A helical minibinder against Profftella HscB

A lysine projects from one helix of our target, with both acidic and hydrophobic binder side chains gathered around it. The target is the co-chaperone protein HscB homolog from Profftella, possibly just one domain of it, and the binder has 81 residues. Every structure and binding effect here is a model's prediction, not an experimental finding.

Here is the target: MKNYFDFFNLPKCFNIDMDLLDKIYYNFQKKIHPDNFIQKSKIDQDASVKLSTYLNKAYSILKDPFLRSIYLCKLNGIDLNTKLNLNFSHDFLEQQMKWRETLSIIKNKKDKGKLEILSKKIRKISKKEMRIIENFINKNQYNSAILNIHKLMFLKKFNIEINNAFMLMNITQ

And here is the starting binder: MTKAEKFVDDFFKDFKKSGFDAAFERFKKFLEKKVKDLDEDEEDEIFDLLKKRKKKLSPELQDKVEEAVLYLYGLILALKQ

Folding the sequences together gives this model.
């Protein structure tokens, strides 16, 4: 099997028709319904289970622009886990430390207003990084996208920390 | 004629003669015996040919061939473990 794009009859590129992907996914889900396999051989039942798992994995990867970008890098021989090729700037690493210090102060003061401001800022920066990734991938510059993919991973992890802080502030009120 | 071309051509000849349901059951049983002998390029060619031939059919028959393609994906996944 070639790849997930081929499975859904979609072009192998970043910019895919998301409404078409959803329509194909729903159509395929209906066709592989377990009731069609109840009175069939053991191999047919195993085929149904494995197909369902494959369909859901393929959809999850293609539906998310971030996961789709990582998958396109992989299809072009670029492994995300090549840590020796990462050259984060001093300014980027310092900013990560400052954001976590800021979050710690916000959490100690239980300042929901400042937490909202930080959350909006991180979402804006994350959108910018995703646009940079998209631009590199559209130009077939997969190696160039790897640094920005890792930057967005840091931002996604920090956004999880922010969301946890929101949940803790609601519980302790 | 490639192995994949022969398999797909025989399926569609059987389909025209006997109807889809009967032809698909025979195609399924044949592939269950042969799929372990196919390499990835031959599998991909079978999928490409089925999809290409599907486009020339009525909407109802396209839907049935799509279901067959999905079953073949599942069969390959099960037999490759």
């Amino acid at each position: 099997m070639k790849n997930y794009f081929d499975f859904f009859n979609l072009p192998k590129c970043f910019n895919i028709d998301m409404d078409l992907l959803d329509k194909i996914y729903y159509n395929f889900q209906k066709k592989i319904h377990p009731d069609n396999f109840i009175q069939k051989s053991k191999i047919d039942q195993d085929a149904s289970v494995k197909l369902s798992t494959y369909l859901n994995k393929a959809y999850s990867i293609l539906k998310d622009p971030f996961l789709r970008s990582i998958y396109l890098c992989k299809l072009n021989g670029i492994d995300l886990n090549t840590k020796l090729n990462l050259n984060f700037s001093h300014d980027f690493l310092e900013q990560q430390m400052k954001w976590r210090e800021t979050l710690s102060i916000i959490k100690n003061k239980k300042d929901k207003g400042k937490l909202e401001i930080l959350s909006k800022k991180i979402r804006k920066i994350s959108k910018k990084e995703m646009r940079i990734i998209e631009n590199f991938i559209n130009k077939n510059q997969y190696n160039s996208a790897i640094l920005n993919i890792h930057k967005l991973m840091f931002l996604k992890k920090f956004n999880i920390e922010i969301n946890n802080a929101f949940m803790l502030m609601n519980i302790t009120q | 004629m490639t192995k994949a071309e022969k398999f797909v051509d025989d399926f569609f000849k059987d389909f025209k003669k006997s109807g889809f349901d009967a032809a698909f059951e025979r195609f399924k049983k044949f592939l269950e015996k042969k799929v372990k002998d196919l390499d990835e390029d031959e599998e991909d060619e079978i999928f490409d040919l089925l999809k290409k031939r599907k486009k020339k059919l009525s909407p109802e028959l396209q839907d049935k061939v799509e279901e067959a393609v999905l079953y073949l994906y599942g069969l390959i996944l099960a037999l490759k473990q």

That lysine is target K31. Each mutant changes one binder residue and is compared with the working design, the best so far.

We begin with D48N, on binder helix 3. The aspartate forms a salt bridge with target K2, while lying near the like charge of target D6. The mutant is predicted to bind far worse. Asparagine makes no steady contact, and binder K51 loses its bridge to target D6. Losing both charge pairs probably outweighs any relief from repulsion.

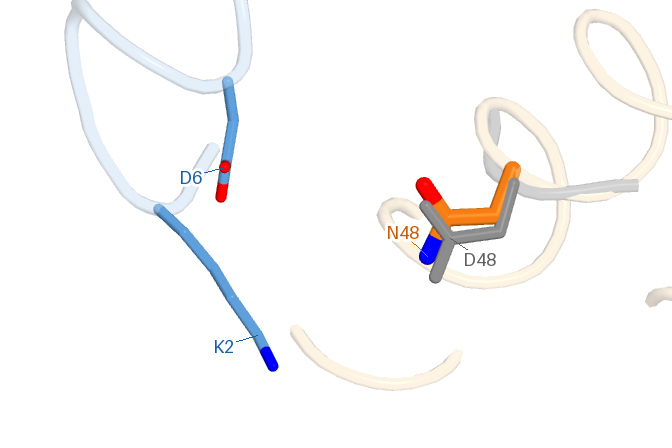
D48N beside target K2 and D6, with the old side chain gray, the new one orange and target residues blue. Each close-up shows one of several predicted models, with close polar atoms joined by dashes; the text goes by what most predictions agree on, which may be fewer bonds.

K51L replaces that nearby lysine, which bridges to target D6 and hydrogen bonds to its backbone and to target N9. The computed outcome is strongly negative, and the binder no longer has a reliable placement. Leucine's side chain offers neither charge nor hydrogen bonds, which likely explains the loss.

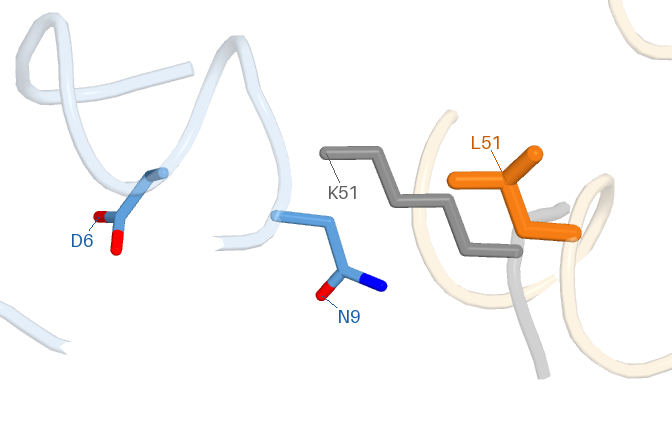
K51L with target D6 and N9.

On helix 4, E66P changes a glutamate that hydrogen bonds to target N27, rests against target F28 and K31, and forms a salt bridge with that lysine. The model's verdict is severely detrimental, with no trustworthy arrangement of the complex. The missing carboxylate may be enough to explain this, though proline also tends to disrupt helices.

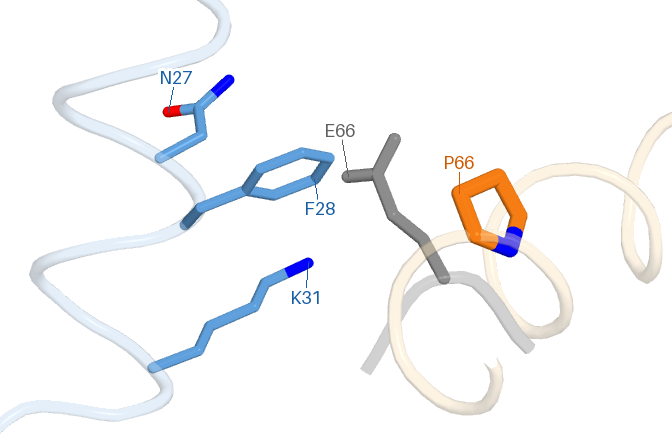
E66P with target N27, F28 and K31.

Next door is E67F, where the glutamate lies against target K31 without a salt bridge. The binder's predicted hold tightens. Phenylalanine keeps that contact and reaches target F37. We gain a ring and shed an unpaired charge together, so the cause is uncertain. E67F enters the working design.

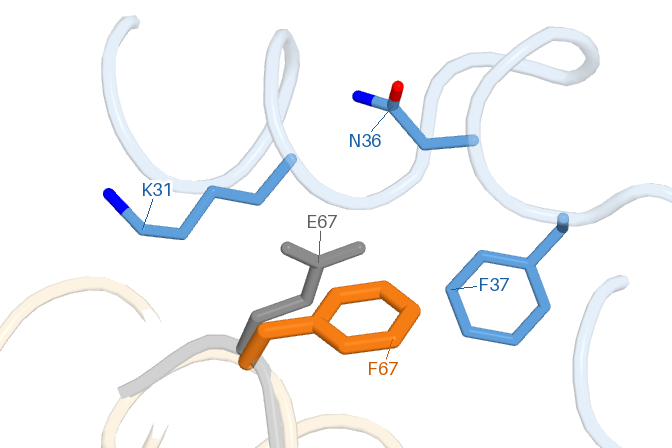
E67F with target K31, N36 and F37.

E32K reverses a charge on helix 2, where the glutamate sits close to target D44. The model expects binding to rise. The lysine bridges to target D44, which binder K28 gives up, and hydrogen bonds to target S41. Turning repulsion into attraction is the likely benefit, and we keep this mutation too.

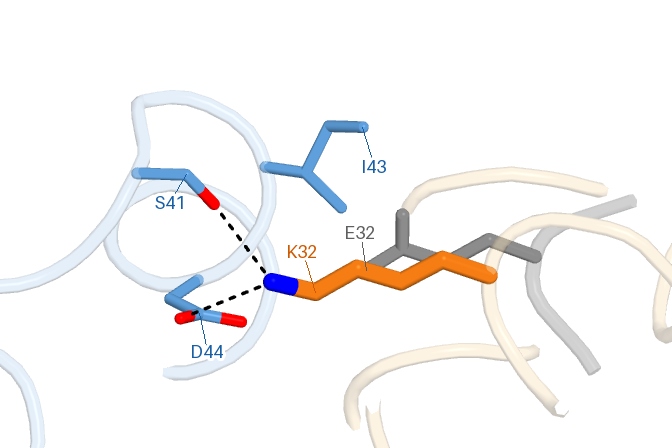
E32K with target S41, I43 and D44.

E66Q returns to the glutamate that meets target N27, F28 and K31. This mutant is predicted to engage far less tightly than the working design, and its position on the target is uncertain. Glutamine has nearly the same shape and suits a helix, so the negative charge facing target K31 appears to be what matters.

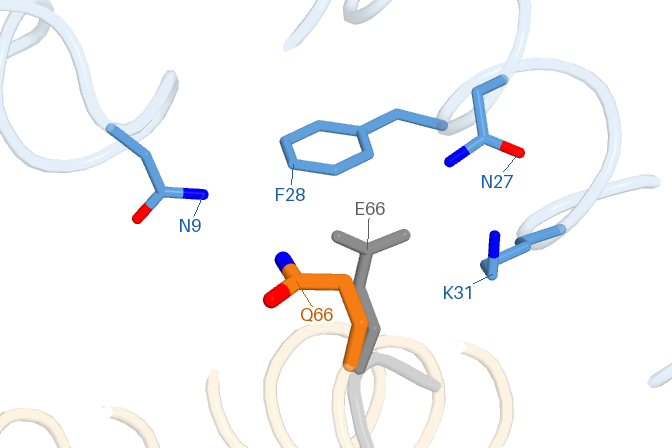
E66Q, laid onto the earlier design's pose, with target N9, N27, F28 and K31.

A78Q enlarges a helix 4 residue tucked against target D46 and A47. The modelled interface binds worse. Glutamine adds contact with target K50, but binder L79 comes away from target I43. Perhaps the longer side chain props this end of the helix off the surface.

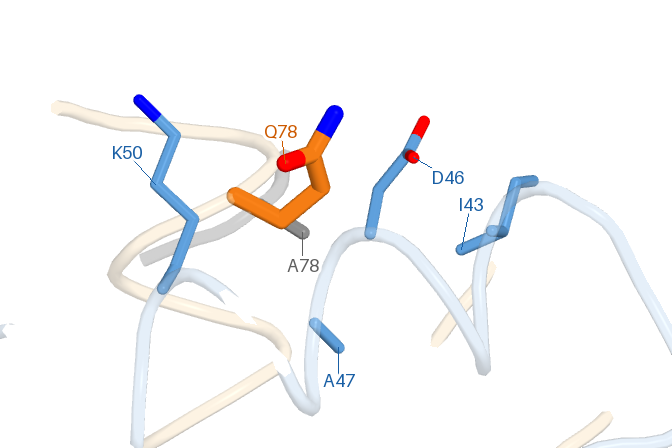
A78Q with target I43, D46, A47 and K50.

E40L alters a helix 3 glutamate with no lasting target contact. The computed outcome is essentially flat. Leucine only grazes target M1, while binder D44 loses a hydrogen bond to that residue's backbone. The position seems peripheral, and we keep the glutamate.

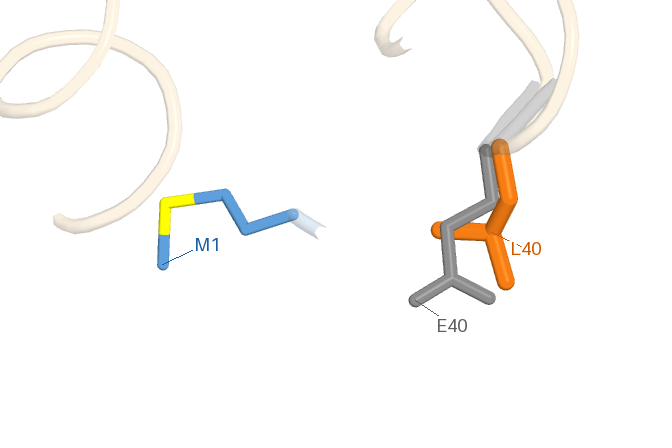
E40L with target M1.

L70F takes us to a helix 4 leucine nestled among target F7, F28, K31 and I32. The prediction is heavily detrimental. The ring reaches target L51 and L55 but leaves K31; binder D63 loses its bridge to that lysine, and binder E66 trades its hydrogen bond to target N27 for one to N9. A poorly fitting shape probably shifts the surrounding polar contacts.

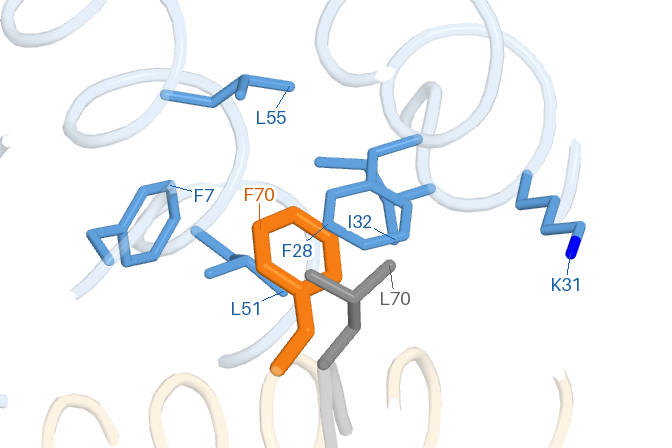
L70F with target F7, F28, K31, I32, L51 and L55.

K54H changes a helix 3 lysine that only brushes target N9. The modelled hold loosens sharply. Histidine has no stable target contact, but so small a change in contacts does not explain so large an effect.

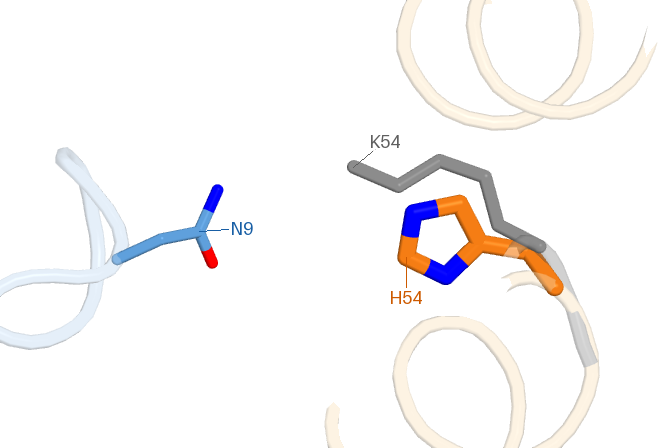
K54H with target N9.

L75A trims a helix 4 leucine in light contact with target I43 and A47. The model expects binding to stay about level. Alanine still skims target A47, and binder K28 regains its bridge to target D44. The leucine's bulk apparently contributes little, but without a gain the working design stays as it is.

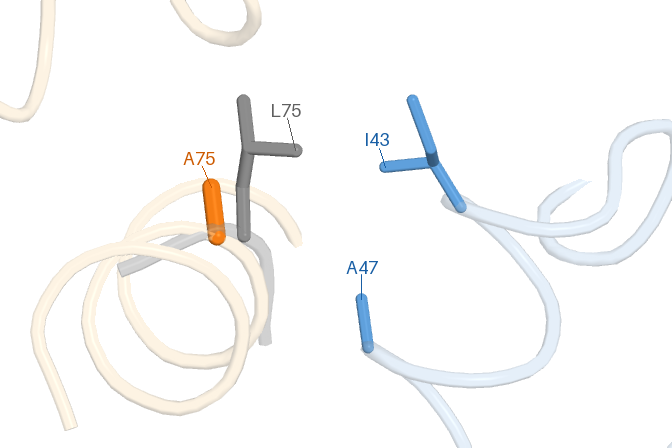
L75A with target I43 and A47.

Y71Q replaces a helix 4 tyrosine that lies against target F37 and D44 and hydrogen bonds to the aspartate. The mutant is expected to engage much less tightly. Glutamine just grazes target F37 and loses the aspartate altogether. It can form hydrogen bonds, but presumably lacks the reach and broad face that tyrosine brings.

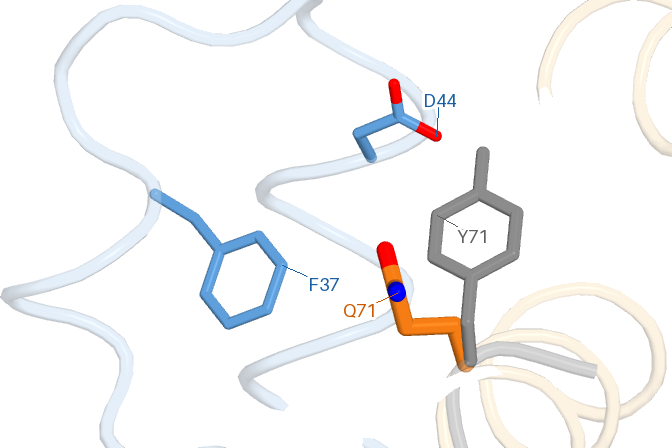
Y71Q with target F37 and D44.

Further along, L77F changes a leucine seated among target M1, K50, L51 and Y54. Predicted binding is far worse, and the model finds no dependable way to seat the binder. Both residues are hydrophobic, so the likely trouble is fitting a larger, rigid ring into this space.

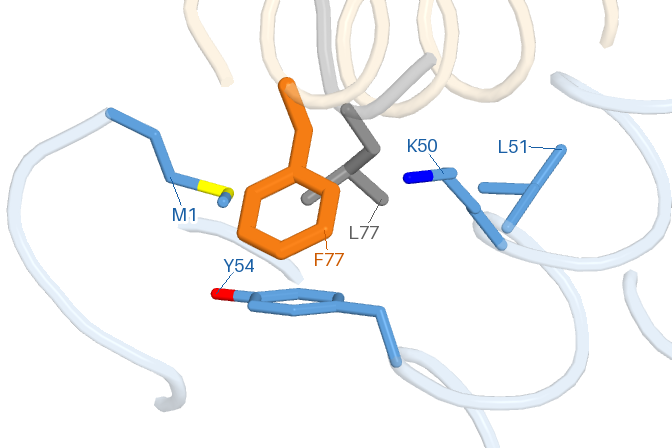
L77F with target M1, K50, L51 and Y54.

Back on helix 3, F47L changes a phenylalanine in marginal contact with target M1. The computed outcome is positive. Leucine makes no persistent target contact, and binder K28 no longer sits near the like charge of target K40. That relief might help, but the contacts offer no clear explanation. F47L joins the working design.

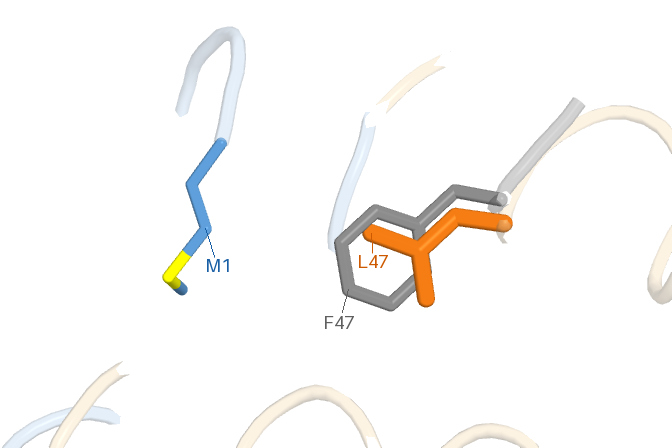
F47L with target M1.

E40G removes the side chain of a glutamate that now just skirts target M1. The model finds this inconsequential. Glycine has no steady contact, and with leucine also tolerated, this position seems to ask for little. We leave it as glutamate.

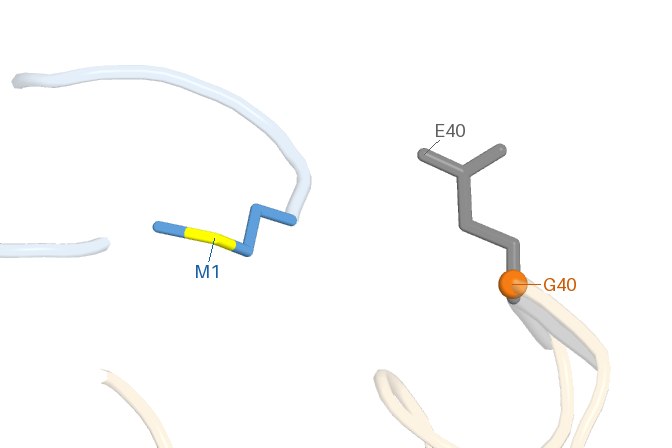
E40G with target M1.

Y73F takes the hydroxyl off a helix 4 tyrosine resting on target M1 and F7. The predicted hold loosens. The ring adds contacts with target L51 and Y54, but binder I76 and L77 lose target M1, and binder D44 stops leaning on target K2. The more hydrophobic ring may settle differently, at its neighbours' expense.

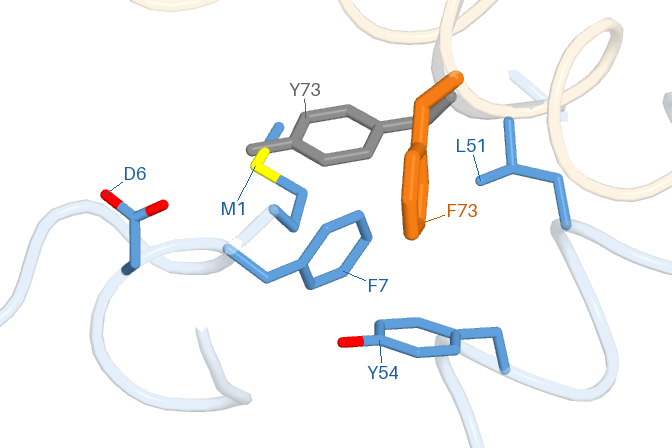
Y73F with target M1, D6, F7, L51 and Y54.

F67Q revisits the phenylalanine we installed against target K31 and F37. The model expects binding to hold about steady. Glutamine keeps only the lysine contact, so the ring looks dispensable, and the earlier gain may have come from removing glutamate's charge. Phenylalanine stays in the working design.

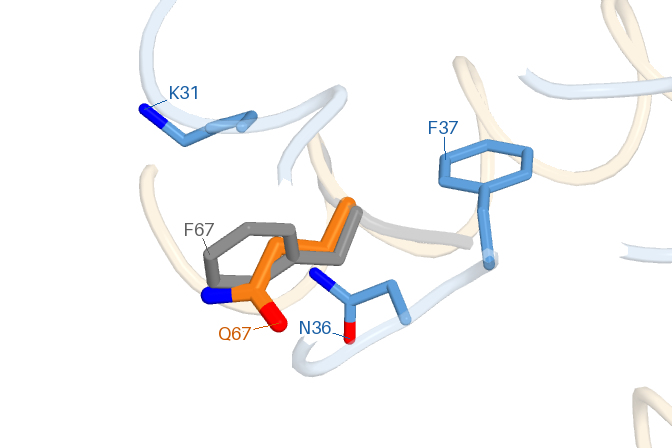
F67Q with target K31, N36 and F37.

L70V shortens the leucine that now touches target F7, F28, K31, I32 and L51. This binder is predicted to engage far less tightly. Valine loses target F7 and I32, and binder E66 again loses its hydrogen bond to target N27. With both smaller and larger residues faring badly, the pocket seems closely matched to leucine.

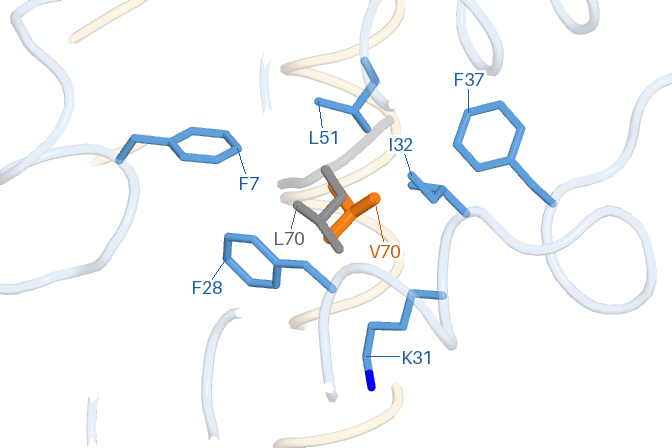
L70V with target F7, F28, K31, I32, F37 and L51.

The best design overall carries E32K, F47L and E67F. It has a confidently modelled interface and is predicted to bind far better than the start.

Here is its sequence: MTKAEKFVDDFFKDFKKSGFDAAFERFKKFLKKKVKDLDEDEEDEILDLLKKRKKKLSPELQDKVEFAVLYLYGLILALKQ

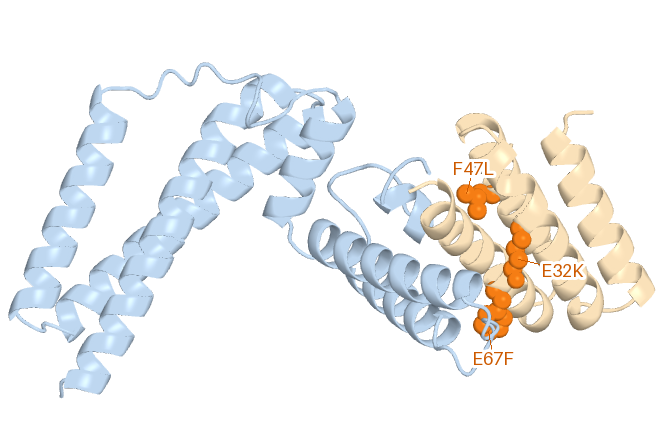
The final complex, with the target pale blue, the binder pale orange and side chains that differ from the start as orange spheres.

So what does this target want? The predictions favor a closely fitted helix 4: leucine at binder position 70 in the pocket around target F7, F28 and I32, leucine at 77 against target L51 and Y54, tyrosines at 71 and 73, and a small alanine at 78. Around that core they favor complementary charges, with binder E66 facing target K31, binder D48 facing target K2, binder K51 facing target D6, and binder K32 facing target D44.

They also favor a neutral residue at binder position 67 and, for less clear reasons, leucine at 47 and lysine at 54, while 40 and 75 tolerate the changes tried. What they disfavor is neutralizing the salt bridges at 48, 51 or 66, placing an acid opposite target D44, or resizing the core leucines, even when a larger side chain reaches more of the target.